A glutamate on one of the target's helices stood out at the binding site, where the starting nanobody met it with packing, a hydrogen bond and a salt bridge at once. The target was a ribosomal protein eL8/eL30/eS12/Gadd45 domain-containing protein. All structures here, and the binding outcomes judged from them, were computed rather than measured.

Target sequence: MAPQKKTKKDANSINSKLALVMKSGKVTLGYKSTLKSLRSGKAKLIIIAGNTPPLRKSELEYYSMLSKAPIHHFSGNNIELGTACGKLFRCSTMAILDAGDSDILSDQQA

Starting nanobody: QVQLVESGGGLVQAGGSLRLSCAASGLALSIWVTAWFRRAPGKEREFVAAIDGFVFTTYYADSVKGRFTISRDHAKNTVSLQMNSLRPEDTAVYYCAALYSIATSLEEAEDKALYWGQGTRVTVSA

Backbone model:
Amino acid sequence: MAPQKKTKKDANSINSKLALVMKSGKVTLGYKSTLKSLRSGKAKLIIIAGNTPPLRKSELEYYSMLSKAPIHHFSGNNIELGTACGKLFRCSTMAILDAGDSDILSDQQA
Amino acid sequence: QVQLVESGGGLVQAGGSLRLSCAASGLALSIWVTAWFRRAPGKEREFVAAIDGFVFTTYYADSVKGRFTISRDHAKNTVSLQMNSLRPEDTAVYYCAALYSIATSLEEAEDKALYWGQGTRVTVSA
Repeated sequence: MAPQKKTKKDANSINSKLALVMKSGKVTLGYKSTLKSLRSGKAKLIIIAGNTPPLRKSELEYYSMLSKAPIHHFSGNNIELGTACGKLFRCSTMAILDAGDSDILSDQQA
Repeated sequence: QVQLVESGGGLVQAGGSLRLSCAASGLALSIWVTAWFRRAPGKEREFVAAIDGFVFTTYYADSVKGRFTISRDHAKNTVSLQMNSLRPEDTAVYYCAALYSIATSLEEAEDKALYWGQGTRVTVSA
């Protein structure tokens, strides 16, 4: 039995977090550059659009597991994710490398 | 060092309530999927509930839906499991886990876990 998903209108909060990271942090957009950042250990968080092809999703999940970088499945499609990043183009895959002023990666290592 | 520490377990009579907490260090629960699993004596570990800390989407096993509520406290980097209307069959060791991604099925959820807590015992007496 699959877990039942309950989604509020949380898109506004993720959009706000992404907007701040885009303004003050470091991100890379696109499948190829995201994979590169995972292999190099620079990626801290991966975000993929809901319409990402299954094969690409599986590859990203594999590298996320190896890099110990969590992957977030954005509820919107690649148009909506691009818009959330403040772009006029589609974005199916992105990595956050540095949160900048955002608390999106509030992880204090001991 | 990543650590997940569960607390709040104990002995309770059927129909009672308990609140479990999972505190994380070295890992931000705001970007991980945090899940609770449980293992009853002699049984396989099974999924209980999960929360995607990034968008606050929650997931529940059918056996606990309506009775258990998972939530996250931003300020304390903790995830809680409120367990109401407890039954003897809820008796188990409850584990907190951090999943790098959400699974599409209950069997797959455990395969996504990269970090585990030590567990907290819950005993529900008849």

Numbering ran sequentially along each chain, with no antibody scheme, making that glutamate Glu61. Each mutant was built on the running best, initially the starting nanobody, and compared with it.

The first mutant had arginine in place of Tyr100 in CDR3, and the predicted outcome for engagement of the target was a large loss. The tyrosine had rested against the target's Glu61, Ser64 and Met65, with a backbone-to-backbone hydrogen bond to Ile71. With arginine, no reliable complex emerged. A flexible, charged chain probably could not replace the ring's packing, even beside a glutamate.

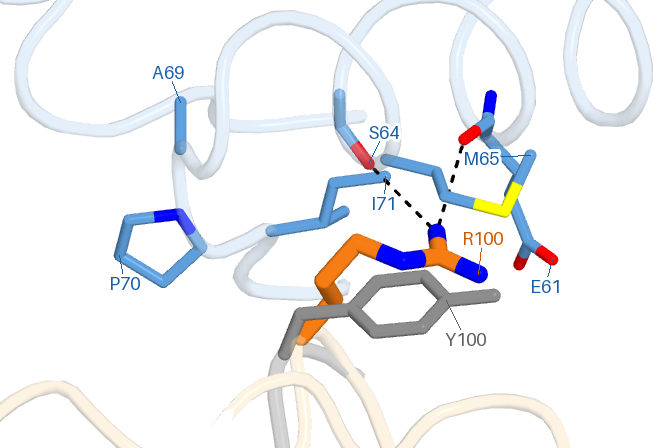
Arginine (orange) in place of Tyr100 (gray), with target residues in blue, including Glu61, Ser64, Met65 and Ile71. The close-ups each come from a single predicted structure, whose polar contacts are dashed; some don't hold up in repeat predictions, and the text doesn't count them.

With histidine in place of Tyr100, the modelled complex stayed about as strong as before, and tyrosine was retained. Histidine kept the same packing partners and backbone bond while adding a hydrogen bond to the target's Ser64. Another flat ring apparently sufficed in this design, though the extra bond brought no net advantage.

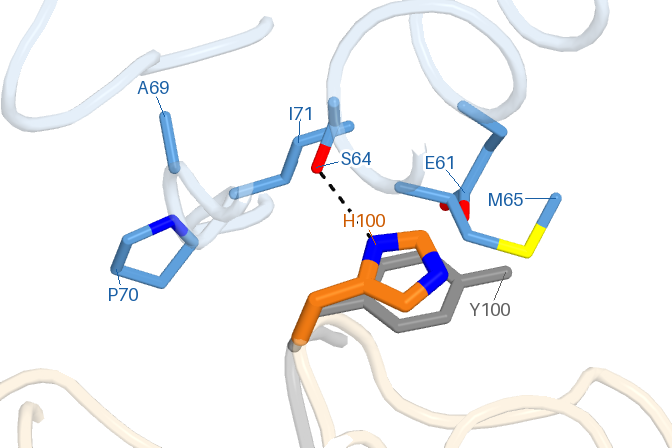
Histidine in place of Tyr100, with the target's Glu61, Ser64, Met65 and Ile71.

For the mutant with asparagine in place of Leu27 in CDR1, the predicted strength of binding shrank sharply. The leucine had made no lasting contact with the target, yet the mutant could not be placed with confidence. Contacts did not explain this; the leucine may have supported the shape of its own loop.

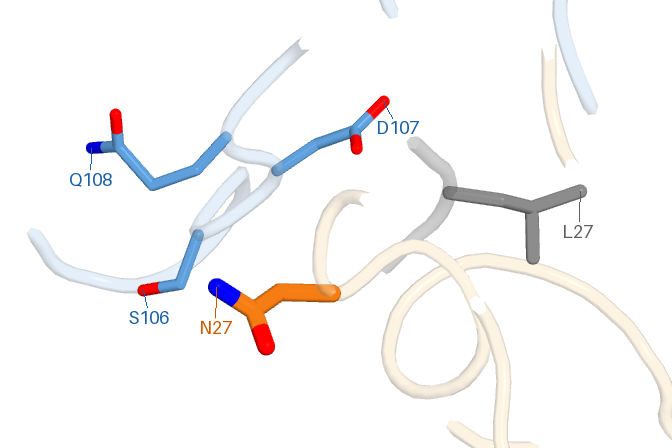
Asparagine in place of Leu27, overlaid on the earlier pose, with the target's Ser106, Asp107 and Gln108.

Arginine in place of Leu114 in CDR3 brought a large loss in computed engagement. The leucine had lain against the target's Lys68, whereas the mutant had no dependable bound arrangement. Lysine offers a hydrocarbon stem for packing but ends in a positive charge, which may have repelled the arginine.

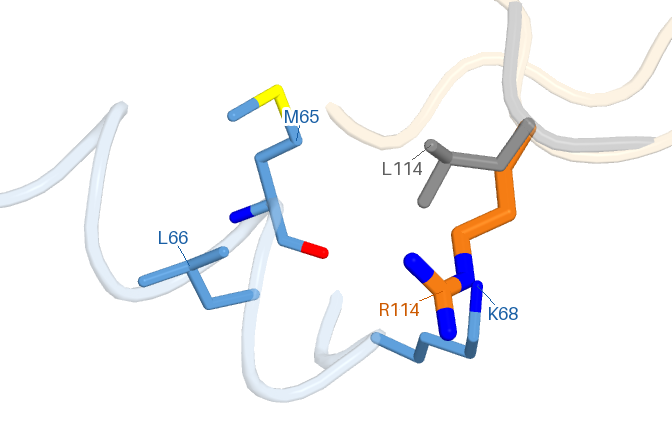
Arginine in place of Leu114, overlaid on the earlier pose, with the target's Met65, Leu66 and Lys68.

Owing to leucine in place of Phe54 in CDR2, the modelled complex strengthened greatly, and this mutant became the running best. Phenylalanine had touched the target's Ile14, Leu45, His72 and Ile104. Leucine kept only Ile14 and His72, while the binder's Leu114 gained packing against the target's Met65. The smaller hydrophobic side chain perhaps let the whole nanobody settle more comfortably.

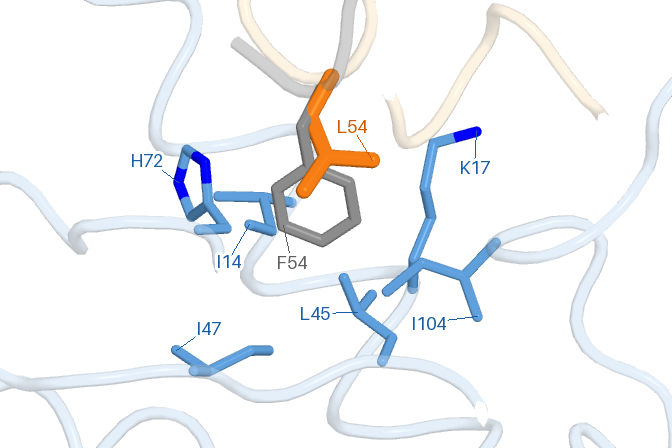
Leucine in place of Phe54, with the target's Ile14, Leu45, His72 and Ile104.

With asparagine in place of Ser105 in CDR3, predicted binding grew stronger, and the substitution was carried forward. Neither residue held a steady contact with the target, so the interface offered no direct explanation.

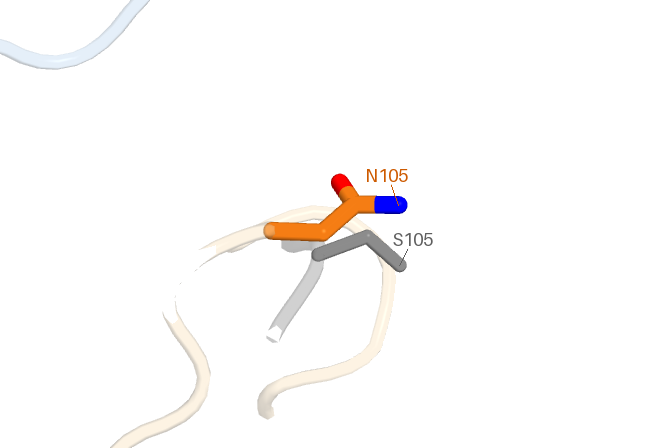
Asparagine in place of Ser105, with no target residue near enough to draw.

The outcome of methionine in place of Asp52 in CDR2 was a loss of predicted engagement. Aspartate had only grazed the target's His72, and methionine merely brushed His72 and His73. Elsewhere, the binder's Val55 and Phe56 picked up contacts with the target's Asp10, while its Leu114 lost hold of the target's Met65. The longer side chain seemed to shift the binder toward one edge of the site at the expense of another.

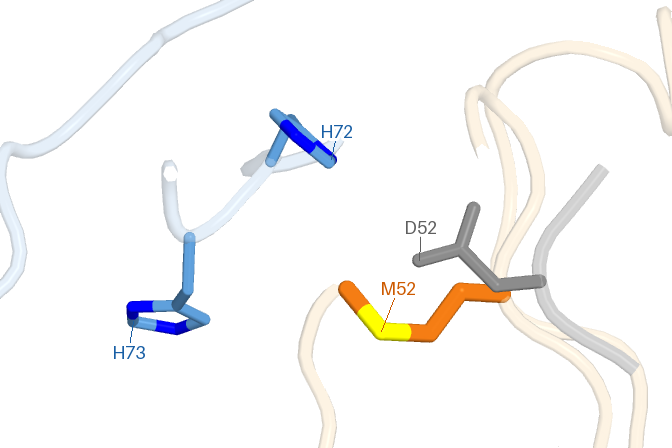
Methionine in place of Asp52, with the target's His72 and His73.

Histidine in place of Tyr100, now tried alongside Leu54 and Asn105, weakened the modelled complex. Like tyrosine, it packed against the target's Glu61 and Met65 and bonded to the backbone of Ile71, and it added packing and a hydrogen bond with Ser64. These contacts did not account for the decline. A substitution that had been neutral earlier evidently depended on the rest of the design.

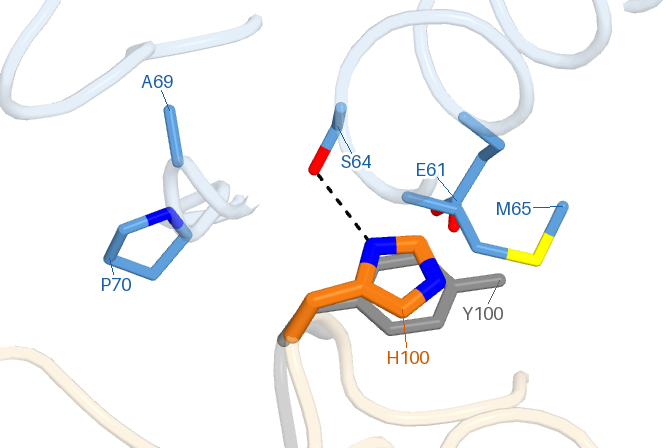
Histidine in place of Tyr100, with the target's Glu61, Ser64, Met65 and Pro70.

For the mutant with methionine in place of Ile31 in CDR1, the expected strength of binding fell steeply. Isoleucine had covered the target's Leu45, Pro70 and Leu105, and methionine let go of Pro70. New contacts with the target's Asp107, from the binder's Ser30 and through a salt bridge from its Arg72, did not compensate. The compact, branched isoleucine probably fitted this hydrophobic patch better than a flexible chain.

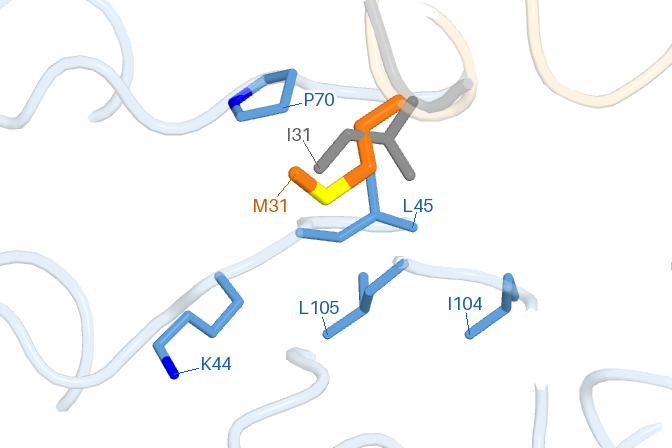
Methionine in place of Ile31, with the target's Leu45, Pro70 and Leu105.

The result of tryptophan in place of Thr58 in CDR2 was a large loss in predicted engagement. Threonine had had no regular partner, whereas tryptophan lay along the target's Lys6, Thr7 and Lys8 and formed a backbone hydrogen bond with Lys6. This stretch near the target's amino terminus may have been flexible, and pinning it down may have cost more than the contacts returned.

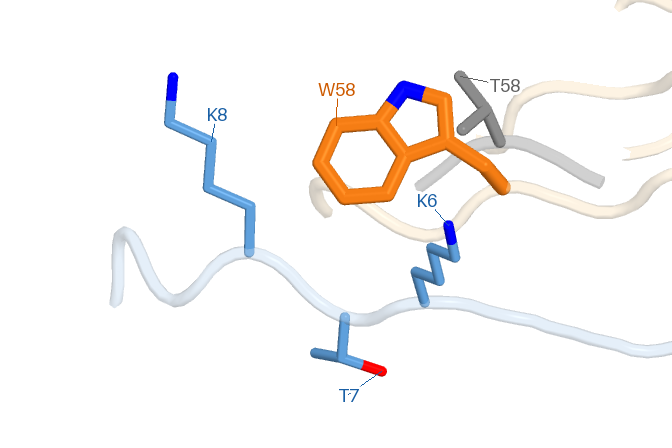
Tryptophan in place of Thr58, with the target's Lys6, Thr7 and Lys8.

Owing to aspartate in place of Val55 in CDR2, the modelled complex strengthened, giving a new running best. Aspartate leaned on the target's His72 as valine had, and the differences appeared in its neighbours. The binder's Asp52 gained a hydrogen bond to that histidine, and its Leu54 reached the target's Leu45. Aspartate suits tight turns better than valine does, so it may have helped arrange the loop.

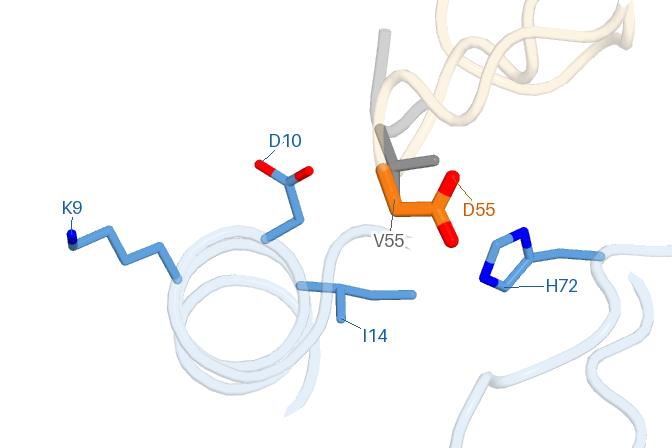
Aspartate in place of Val55, with the target's Lys9, Asp10, Ile14 and His72.

With proline in place of Leu114, the computed strength of binding shrank drastically. Leucine had been packing against the target's Lys68, and the mutant yielded no trustworthy complex. Proline restricts the backbone and may have distorted the base of CDR3. Together with the arginine result, this suggested a need for an uncharged side chain with leucine's reach.

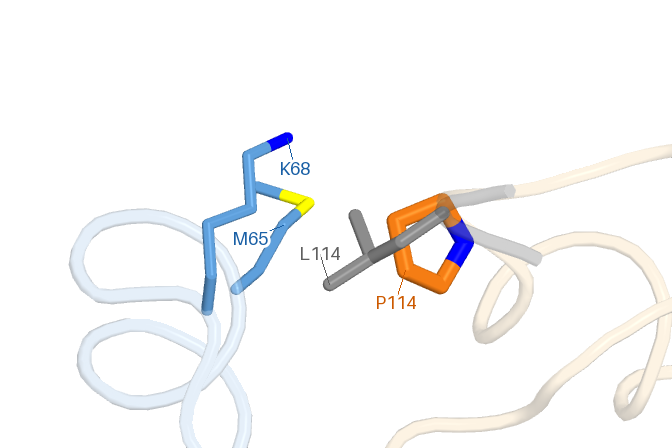
Proline in place of Leu114, with the target's Met65 and Lys68.

The predicted outcome of histidine in place of Asp52 was a large loss of engagement. By this stage the aspartate was hydrogen-bonded to the target's His72, and its replacement kept no consistent contact. Since methionine had also lost ground, even before that bond formed, the position appeared to prefer a short, acidic side chain.

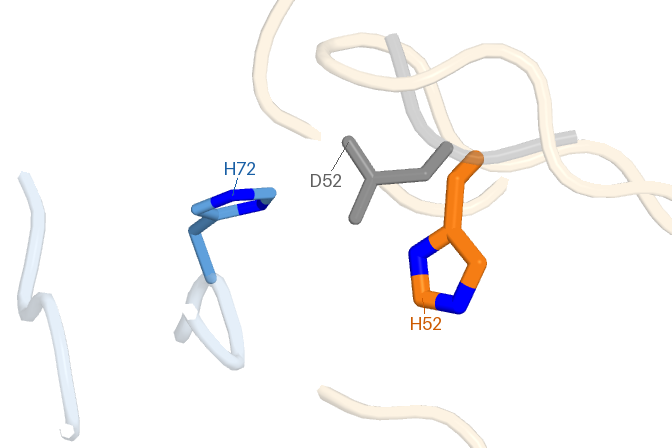
Histidine in place of Asp52, with the target's His72.

With glutamine in place of Ser101 in CDR3, the modelled complex weakened greatly. Serine had hydrogen-bonded to the target's Glu61 and His73. Glutamine kept the His73 bond and still packed against Glu61, but the hydrogen bond to that glutamate vanished, as did the salt bridge from the binder's Lys112. The longer side chain probably crowded a closely fitted polar network.

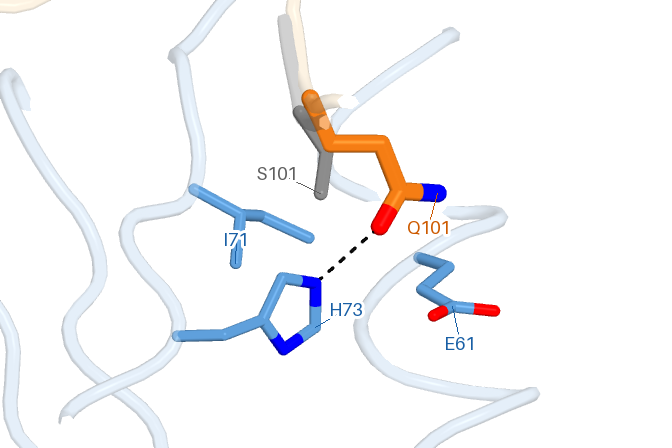
Glutamine in place of Ser101, with the target's Glu61, Ile71 and His73.

For the mutant with valine in place of Ile102 in CDR3, predicted binding strength shrank. Isoleucine had only skimmed the target's Glu61 and His73, while valine packed against His73. The contacts left the loss unexplained, although isoleucine's extra carbon might have supported the loop internally.

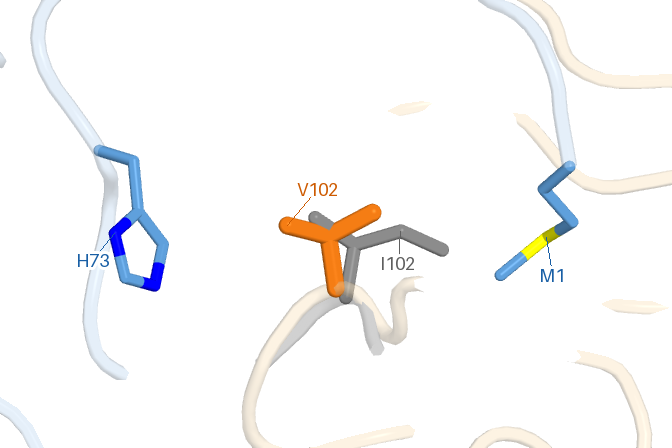
Valine in place of Ile102, with the target's Met1 and His73.

The outcome of aspartate in place of Thr104 in CDR3 was an improvement in predicted engagement, and the substitution was kept. Threonine had made no persistent contact, whereas aspartate formed a salt bridge with the target's Lys57. The gain most likely came from placing a complementary charge where no existing contact had to be given up.

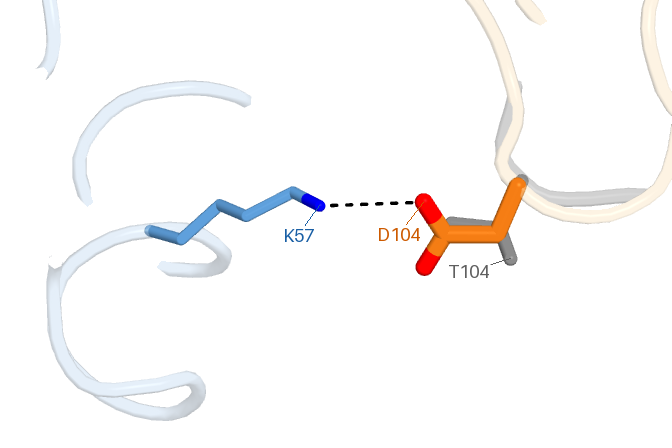
Aspartate in place of Thr104, with the target's Lys57.

That mutant was the best design overall, combining leucine in place of Phe54, aspartate in place of Val55, aspartate in place of Thr104 and asparagine in place of Ser105. Its interface was modelled with confidence, and it was predicted to bind far better than the starting nanobody.

Final sequence: QVQLVESGGGLVQAGGSLRLSCAASGLALSIWVTAWFRRAPGKEREFVAAIDGLDFTTYYADSVKGRFTISRDHAKNTVSLQMNSLRPEDTAVYYCAALYSIADNLEEAEDKALYWGQGTRVTVSA

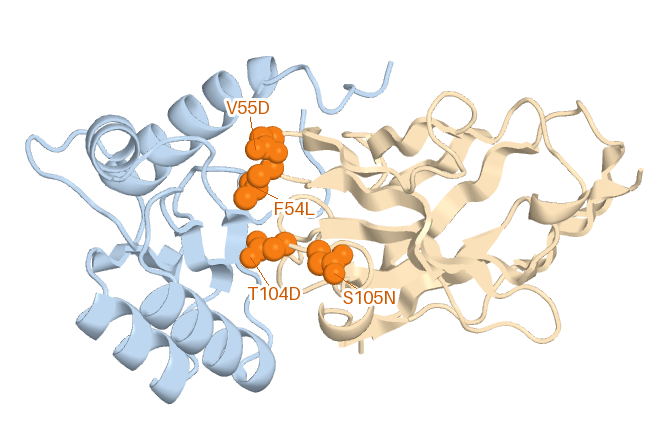
The whole final complex, with the target pale blue, the binder pale orange and the side chains that differ from the start as orange spheres.

Around the target's Glu61, the predictions favored a closely fitted CDR3. It needed a ring at binder position 100, most dependably tyrosine, to cover the target's Glu61 and Met65 while its backbone paired with Ile71. A small serine at 101 linked the target's Glu61 and His73. The binder's Lys112 and Asp104 supplied opposite charges to the target's Glu61 and Lys57, respectively.

For packing, the predictions favored medium-sized, branched hydrophobic side chains: isoleucine at 31 against the target's Leu45, Pro70 and Leu105, leucine at 54 against its Ile14, Leu45, His72 and Ile104, and leucine at 114 against its Met65 and Lys68. Aspartates at 52 and 55 suited the loop beside the target's His72. The binder's Leu27, Ile102 and Asn105 were preferred to the alternatives tried despite little or no direct contact.

The choices to avoid in the binder, on these predictions, were arginine at 100 or 114, proline at 114, methionine at 31, an aromatic ring at 54 and larger side chains at 52, 58 or 101, even where they brought new contacts at the edge of the site.